User: The target is a Clostridium late competence development ComFB family protein: MSREFLNYSEVIVKNLLDKLLLSYSDICKCEKCKADMMALSLNYVKPRYVVSEKGQLYTKAQTEINHGEMVVITSSVLRAIEVVSANPRHD

The starting design is a 94-residue minibinder: DDIDEDFEAFEAANLAFSNGEISAIEWARRVVEAVLKASSKEMRRFLRRAAKLLFDVLKDQYRATHSPEEAAEFDREIDEVDRELDRRVDAADQ

Predicted structure:
Amino acid sequence: MSREFLNYSEVIVKNLLDKLLLSYSDICKCEKCKADMMALSLNYVKPRYVVSEKGQLYTKAQTEINHGEMVVITSSVLRAIEVVSANPRHD
Amino acid sequence: DDIDEDFEAFEAANLAFSNGEISAIEWARRVVEAVLKASSKEMRRFLRRAAKLLFDVLKDQYRATHSPEEAAEFDREIDEVDRELDRRVDAADQ
Repeated sequence: MSREFLNYSEVIVKNLLDKLLLSYSDICKCEKCKADMMALSLNYVKPRYVVSEKGQLYTKAQTEINHGEMVVITSSVLRAIEVVSANPRHD
Repeated sequence: DDIDEDFEAFEAANLAFSNGEISAIEWARRVVEAVLKASSKEMRRFLRRAAKLLFDVLKDQYRATHSPEEAAEFDREIDEVDRELDRRVDAADQ
């Protein structure tokens, strides 16, 4: 399947999650917990579907200059980290 | 665990900021108030860390989108709010 479109929020959230987790030393960061954090974050964040490479570049630039939007996204990821880390679902 | 309720004040401040209703500094002050409204000492500790991470993200964005002088002034203003957060949380946890 061609990757002609994607939800750019997944890219933003993944990059934020990886960066933010560096600031935590006492929570579980296993692959299951990270997947739970990723999924929960994406449920909090509005989708940003883009069709082309130009659309991806435009969306990236827009989120970089919109400070309030970035704060909203970051807060959603932080919320997901707390929810998952307080009650991990790993075996 | 009432994590959703503890994040309500954060979300309200974020929305006001993203809508252009308040300045970044006023947003930072409202974040401090949101931390102090935490439902427990443990939640307040988590929200304090979250607030500091949000301040860092915003400072990084200002550094990327403003002159060095503007970014340095913003850093100083945010750092003052960060110190106030520490003072008030420390007092609340006494």

Where do they meet?

Reply: Mainly along the target helix running from His67 to Ser85, with a second patch at Lys19, Leu20, Ser23 and Tyr24. The binder's first and third helices cover the target's hydrophobic Val71 and Leu78 and form salt bridges to its Arg79 and Lys19. However plausible, all structures and binding effects here are computed, not measured.

User: The first mutant combines I3V and Q61F. Binder Ile3, in helix 1, touches target Glu82 and Val83. Binder Gln61, in helix 3, hydrogen-bonds to the target's His67 and Glu64 backbone and rests on its Met70. Any binding penalty?

Reply: Yes, a predicted penalty. Val3 keeps the same partners, while Phe61 lies against target Asn66, His67 and Met70 without either hydrogen bond. Losing those bonds may be the cost, though the edits aren't separated.

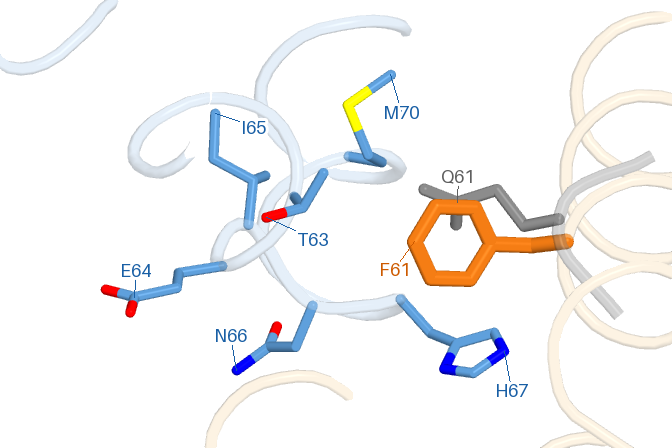
Q61F near target Glu64, Asn66, His67 and Met70, with the old side chain gray, the new one orange and target residues blue. Throughout, dashed lines are the polar contacts of just the one model drawn; the description keeps to bonds found in a majority of the models.

User: Next, E11Q with Q61D changes the same glutamine plus binder Glu11, which forms a salt bridge from helix 1 to target Arg79. Is this a weaker or stronger partner?

Reply: Weaker, the prediction suggests. Gln11 trades the bridge for hydrogen bonds to the target's Ser75, Ser76 and Val72 backbone. Asp61 keeps only target His67, and the binder shifts position. Either the lost charge pair or aspartate's shorter reach could be responsible.

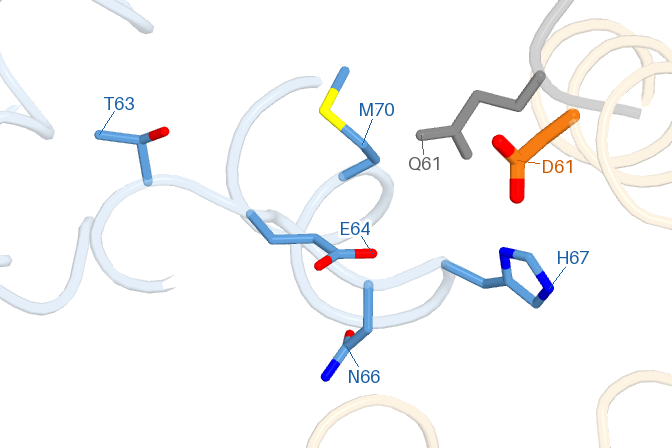
Q61D near target Glu64, His67 and Met70.

User: Binder Phe7, in helix 1, leans on target Arg79. Does F7Y reduce binding?

Reply: No, predicted binding holds. Tyr7 also leans on Arg79, and its hydroxyl apparently adds little. The starting sequence remains the working design.

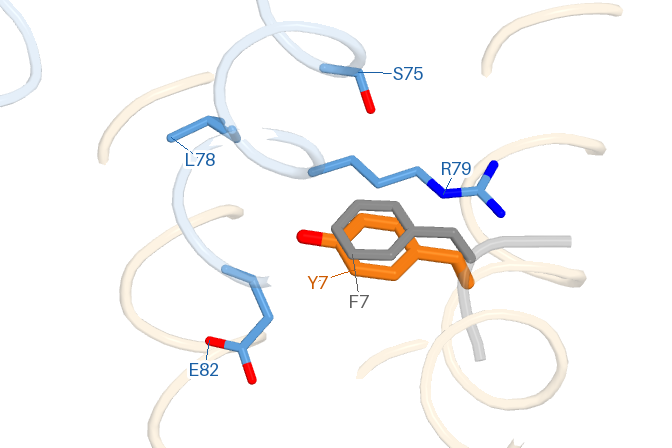
F7Y beside target Leu78, Arg79 and Glu82.

User: Binder Arg49, in helix 3, lies against target Tyr24. Up, down, or flat: how does R49F affect binding?

Reply: Down, as modelled. Phe49 touches target Ser23 and Tyr24, while binder Leu53 loses contact with that tyrosine. A rigid ring may suit this spot less than a flexible polar chain.

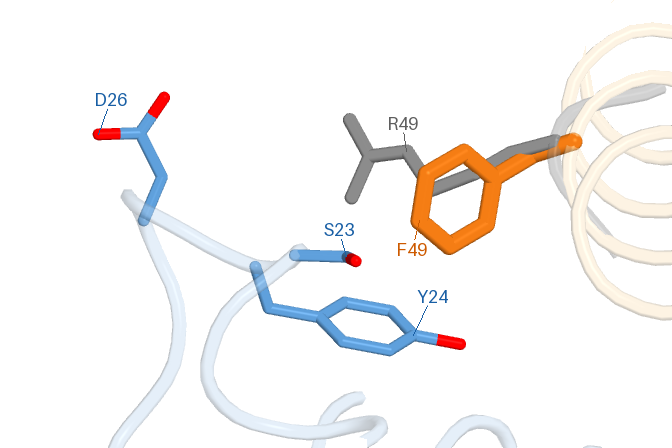
R49F beside target Ser23, Tyr24 and Asp26.

User: Back to binder Gln61 and its bonds to target Glu64 and His67. Does the Q61H mutant retain less affinity than the working design?

Reply: No, it is predicted to hold more. His61 hydrogen-bonds to the target's His67 and Ile65 backbone while nestling against its Asn66, His67 and Met70. Binder Val57 and His66 also gain contacts there. Histidine probably succeeds by combining a ring with hydrogen bonding, whereas phenylalanine and aspartate each offer only one. Q61H enters the working design.

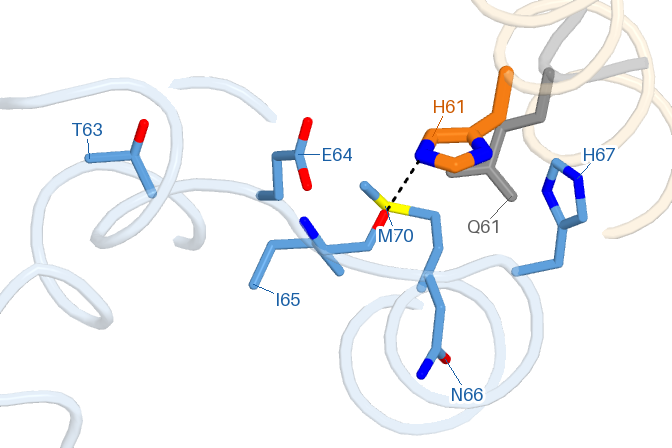
Q61H among target Ile65, Asn66, His67 and Met70.

User: Binder Asn14, in helix 1, touches target Val71 and hydrogen-bonds to Ser75. Binder Ala50, in helix 3, touches target Leu78. Quick check on N14W with A50G: gain, loss, or wash?

Reply: A large predicted loss. No reliable bound arrangement emerges, so the new contacts are unknown. Tryptophan may crowd the target helix, glycine may loosen the binder's, or both.

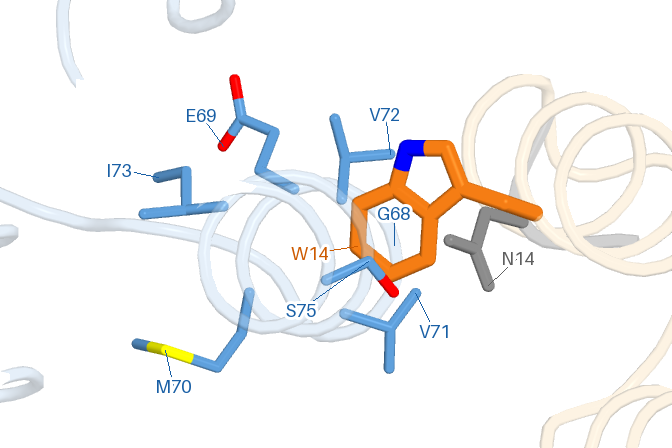
N14W laid onto the earlier design's pose, near target Val71, Val72 and Ser75.

User: In the working design, binder Arg49 touches target Tyr24 and also forms a salt bridge with Asp26. Any binding penalty from R49Q?

Reply: None predicted, and no bonus either. Gln49 stays against target Tyr24 and hydrogen-bonds to the Ser23 backbone, so the bridge seems replaceable. The working design keeps arginine.

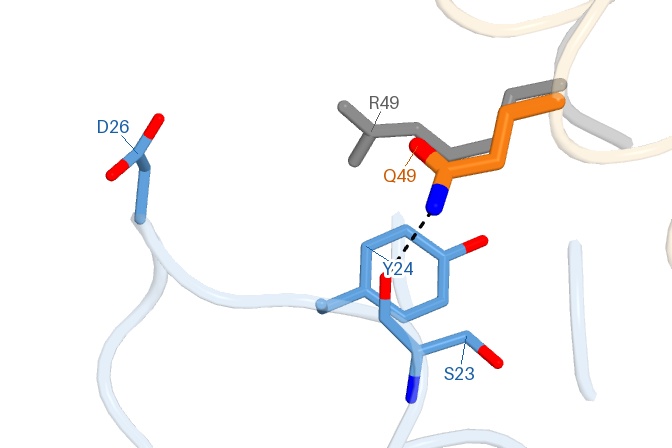
R49Q beside target Ser23, Tyr24 and Asp26.

User: Binder Leu58, in helix 3, sits against target His67 and Val71. Is the L58H mutant a weaker or stronger partner?

Reply: Much weaker, by prediction. His58 keeps both neighbors and even hydrogen-bonds to His67. However, binder Leu53 loses target Leu78, binder Leu54 loses target Val71, and the bridge to target Asp26 disappears. A polar ring probably disrupts the hydrophobic packing by more than a hydrogen bond can repay.

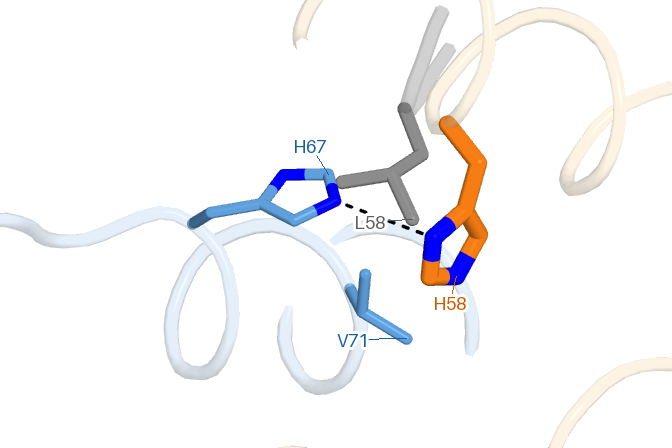
L58H beside target His67 and Val71.

User: Binder Trp27, in helix 2, touches target Val71, as does binder Asn14, the partner of target Ser75. Does N14S with W27F reduce binding?

Reply: Yes, it reduces computed binding. Both new residues still reach target Val71, and Ser14 keeps the Ser75 bond and adds target Val72. Elsewhere, binder His66 loses target His67 while binder Phe7 gains target Leu78. These contacts don't clearly explain the decline.

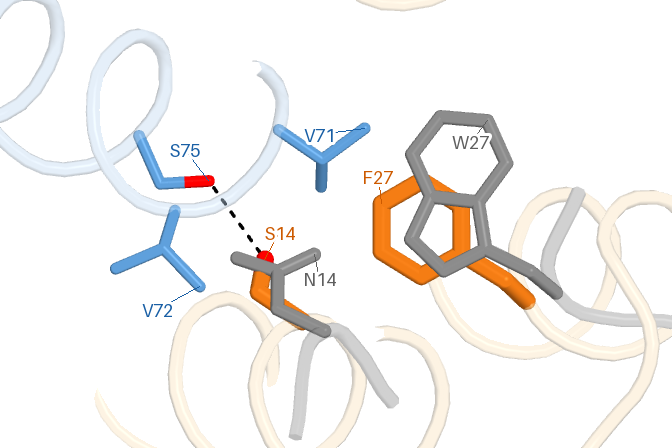
N14S and W27F near target Val71, Val72 and Ser75.

User: R49A with A50G trims the binder side chains meeting target Tyr24, Asp26 and Leu78. Is binding up, down, or flat?

Reply: Down, in the prediction. Ala49 still touches target Tyr24 but cannot form the salt bridge. Gly50 gives up target Leu78 and makes a backbone hydrogen bond to Tyr24, while binder Leu53 loses much of its packing. Reduced side-chain coverage or a floppier helix could account for it.

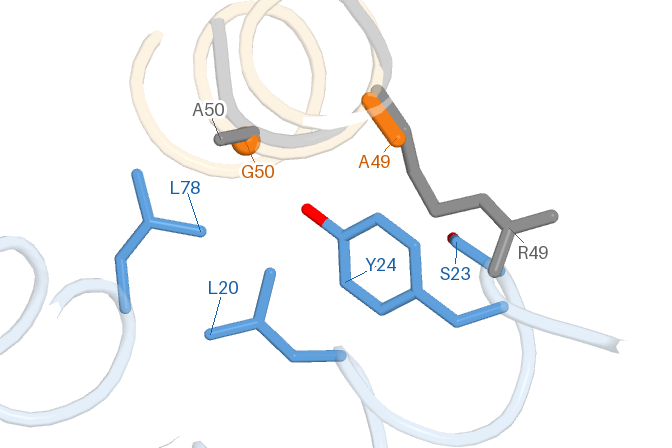
R49A and A50G near target Tyr24 and Leu78, with the old binder laid onto the new pose.

User: Binder Ile3 touches target Glu82 and Val83, and binder Phe7 touches target Arg79. Does the mutant with I3S and F7W retain less affinity than the working design?

Reply: No, it is expected to hold more. Trp7 spans target Leu78, Arg79 and Glu82, and both it and Ser3 hydrogen-bond to that glutamate. The broad indole ring and the new hydrogen-bond donors plausibly suit this partly greasy, partly charged patch. Neither edit can be credited alone, and both join the working design.

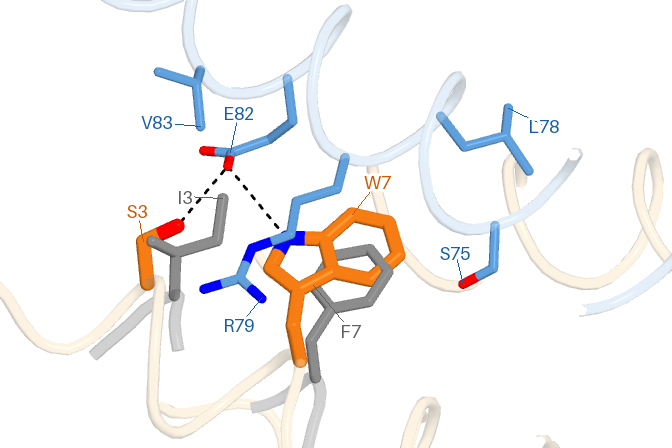
F7W and I3S beside target Leu78, Arg79, Glu82 and Val83.

User: Now E11Q alone, at the binder glutamate paired with target Arg79. Gain, loss, or wash?

Reply: Loss, and a large one as computed. Gln11 bonds to target Ser75 and Ser76 instead. Binder Ser3 and Trp7 lose their bonds to target Glu82, and Trp7 leaves target Leu78. The salt bridge likely helps hold this stretch of helix 1 in place.

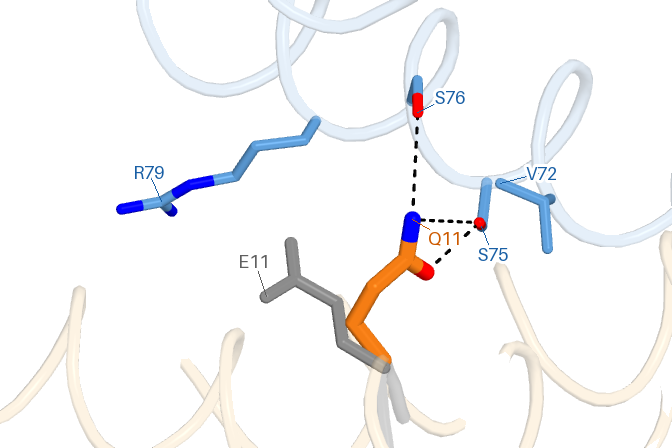
E11Q near target Ser75, Ser76 and Arg79.

User: Binder Ser18, in helix 1, rests on target Gly68. Any penalty from S18A together with E11Q?

Reply: Yes, a predicted penalty against the working design, though less marked than for E11Q alone. Ala18 still rests on Gly68, and Gln11 bonds to target Ser75, but its salt bridge and the binder's bonds to target Glu82 are again missing. Alanine may soften the loss, although the contacts don't show how.

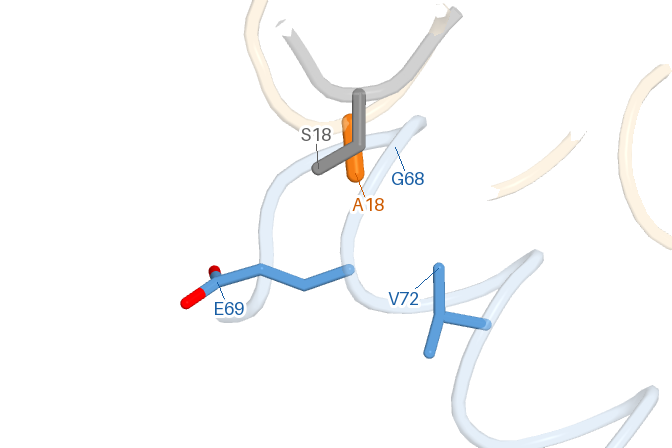
S18A near target Gly68, Glu69 and Val72.

User: Binder Leu53, in helix 3, contacts target Leu20, Ser23, Tyr24 and Leu78. Does L53N make a weaker or stronger partner?

Reply: Apparently neither, going by the prediction. Asn53 keeps target Leu20 and Leu78 and hydrogen-bonds to Ser23, perhaps offsetting the lost Tyr24 contact. Leucine stays.

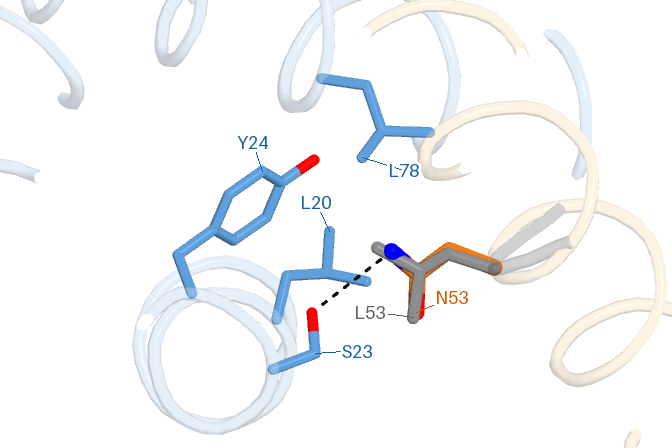
L53N among target Leu20, Ser23, Tyr24 and Leu78.

User: Binder Arg49 and Leu53 both touch target Tyr24. Does combining R49Q and L53N reduce binding?

Reply: No, modelled binding holds. Gln49 lies against target Ser23 and Tyr24, and Asn53 behaves as it does alone. This patch seems to accept amides without rewarding them, and neither edit is kept.

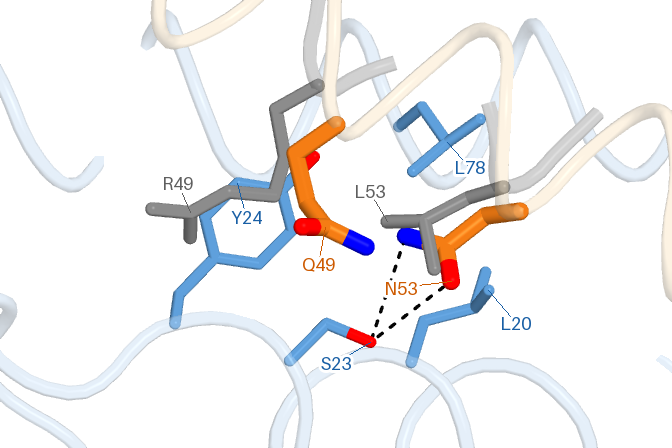
L53N and R49Q near target Leu20, Ser23, Tyr24 and Leu78.

User: Binder Asp56 and Ala64, in helix 3, have no lasting contact with the target. Up, down, or flat for D56S with A64L?

Reply: Flat, as predicted. Ser56 stays unengaged, while Leu64 reaches target Gln62. Other contacts form nearby, but binder Leu54 loses target Ser75 and Leu78, and binder Ser3 loses its bond to target Glu82. The gains and losses may cancel, and the working design is unchanged.

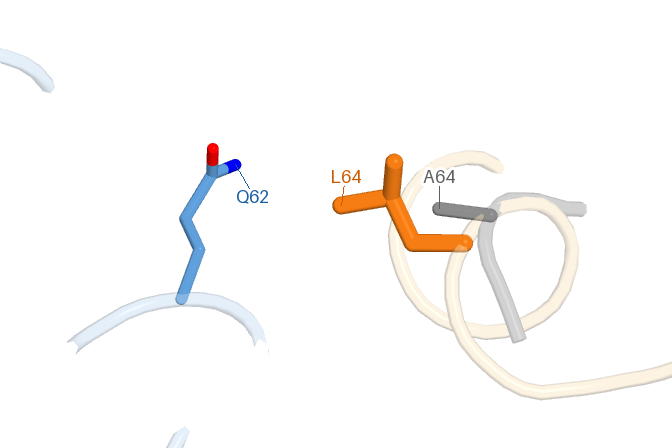
A64L beside target Gln62.

User: Which design comes out best overall?

Reply: The one carrying I3S, F7W and Q61H, predicted to bind far better than the start, with a confidently modelled interface: DDSDEDWEAFEAANLAFSNGEISAIEWARRVVEAVLKASSKEMRRFLRRAAKLLFDVLKDHYRATHSPEEAAEFDREIDEVDRELDRRVDAADQ

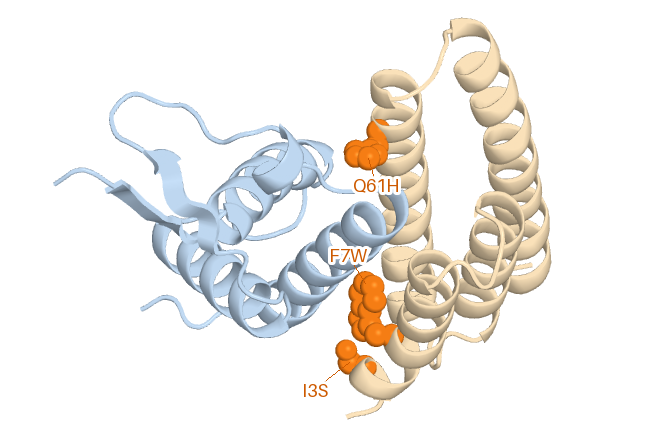
The whole final complex, with the target pale blue, the binder pale orange and side chains that differ from the start as orange spheres.

User: What does this target want from a binder?

Reply: The predictions favor a hydrophobic center flanked by well-placed polar groups. In the center, binder Phe17, Trp27, Leu54 and Leu58 surround target Val71, with binder Asn14 bonding to target Ser75. On one side, they favor histidine at binder position 61, which both packs and hydrogen-bonds around target His67. On the other, they favor an acidic Glu11 facing target Arg79, and the pairing of small, polar Ser3 with broad, aromatic Trp7 at target Glu82. Binder positions 49 and 53 tolerate glutamine and asparagine respectively.

The predictions argue against neutralizing binder Glu11, putting histidine at 58 or putting phenylalanine at 49. Tryptophan at 14, glycine at 50, phenylalanine or aspartate at 61, and shrinking 14 and 27 together also look unfavorable, though that evidence comes only from paired edits.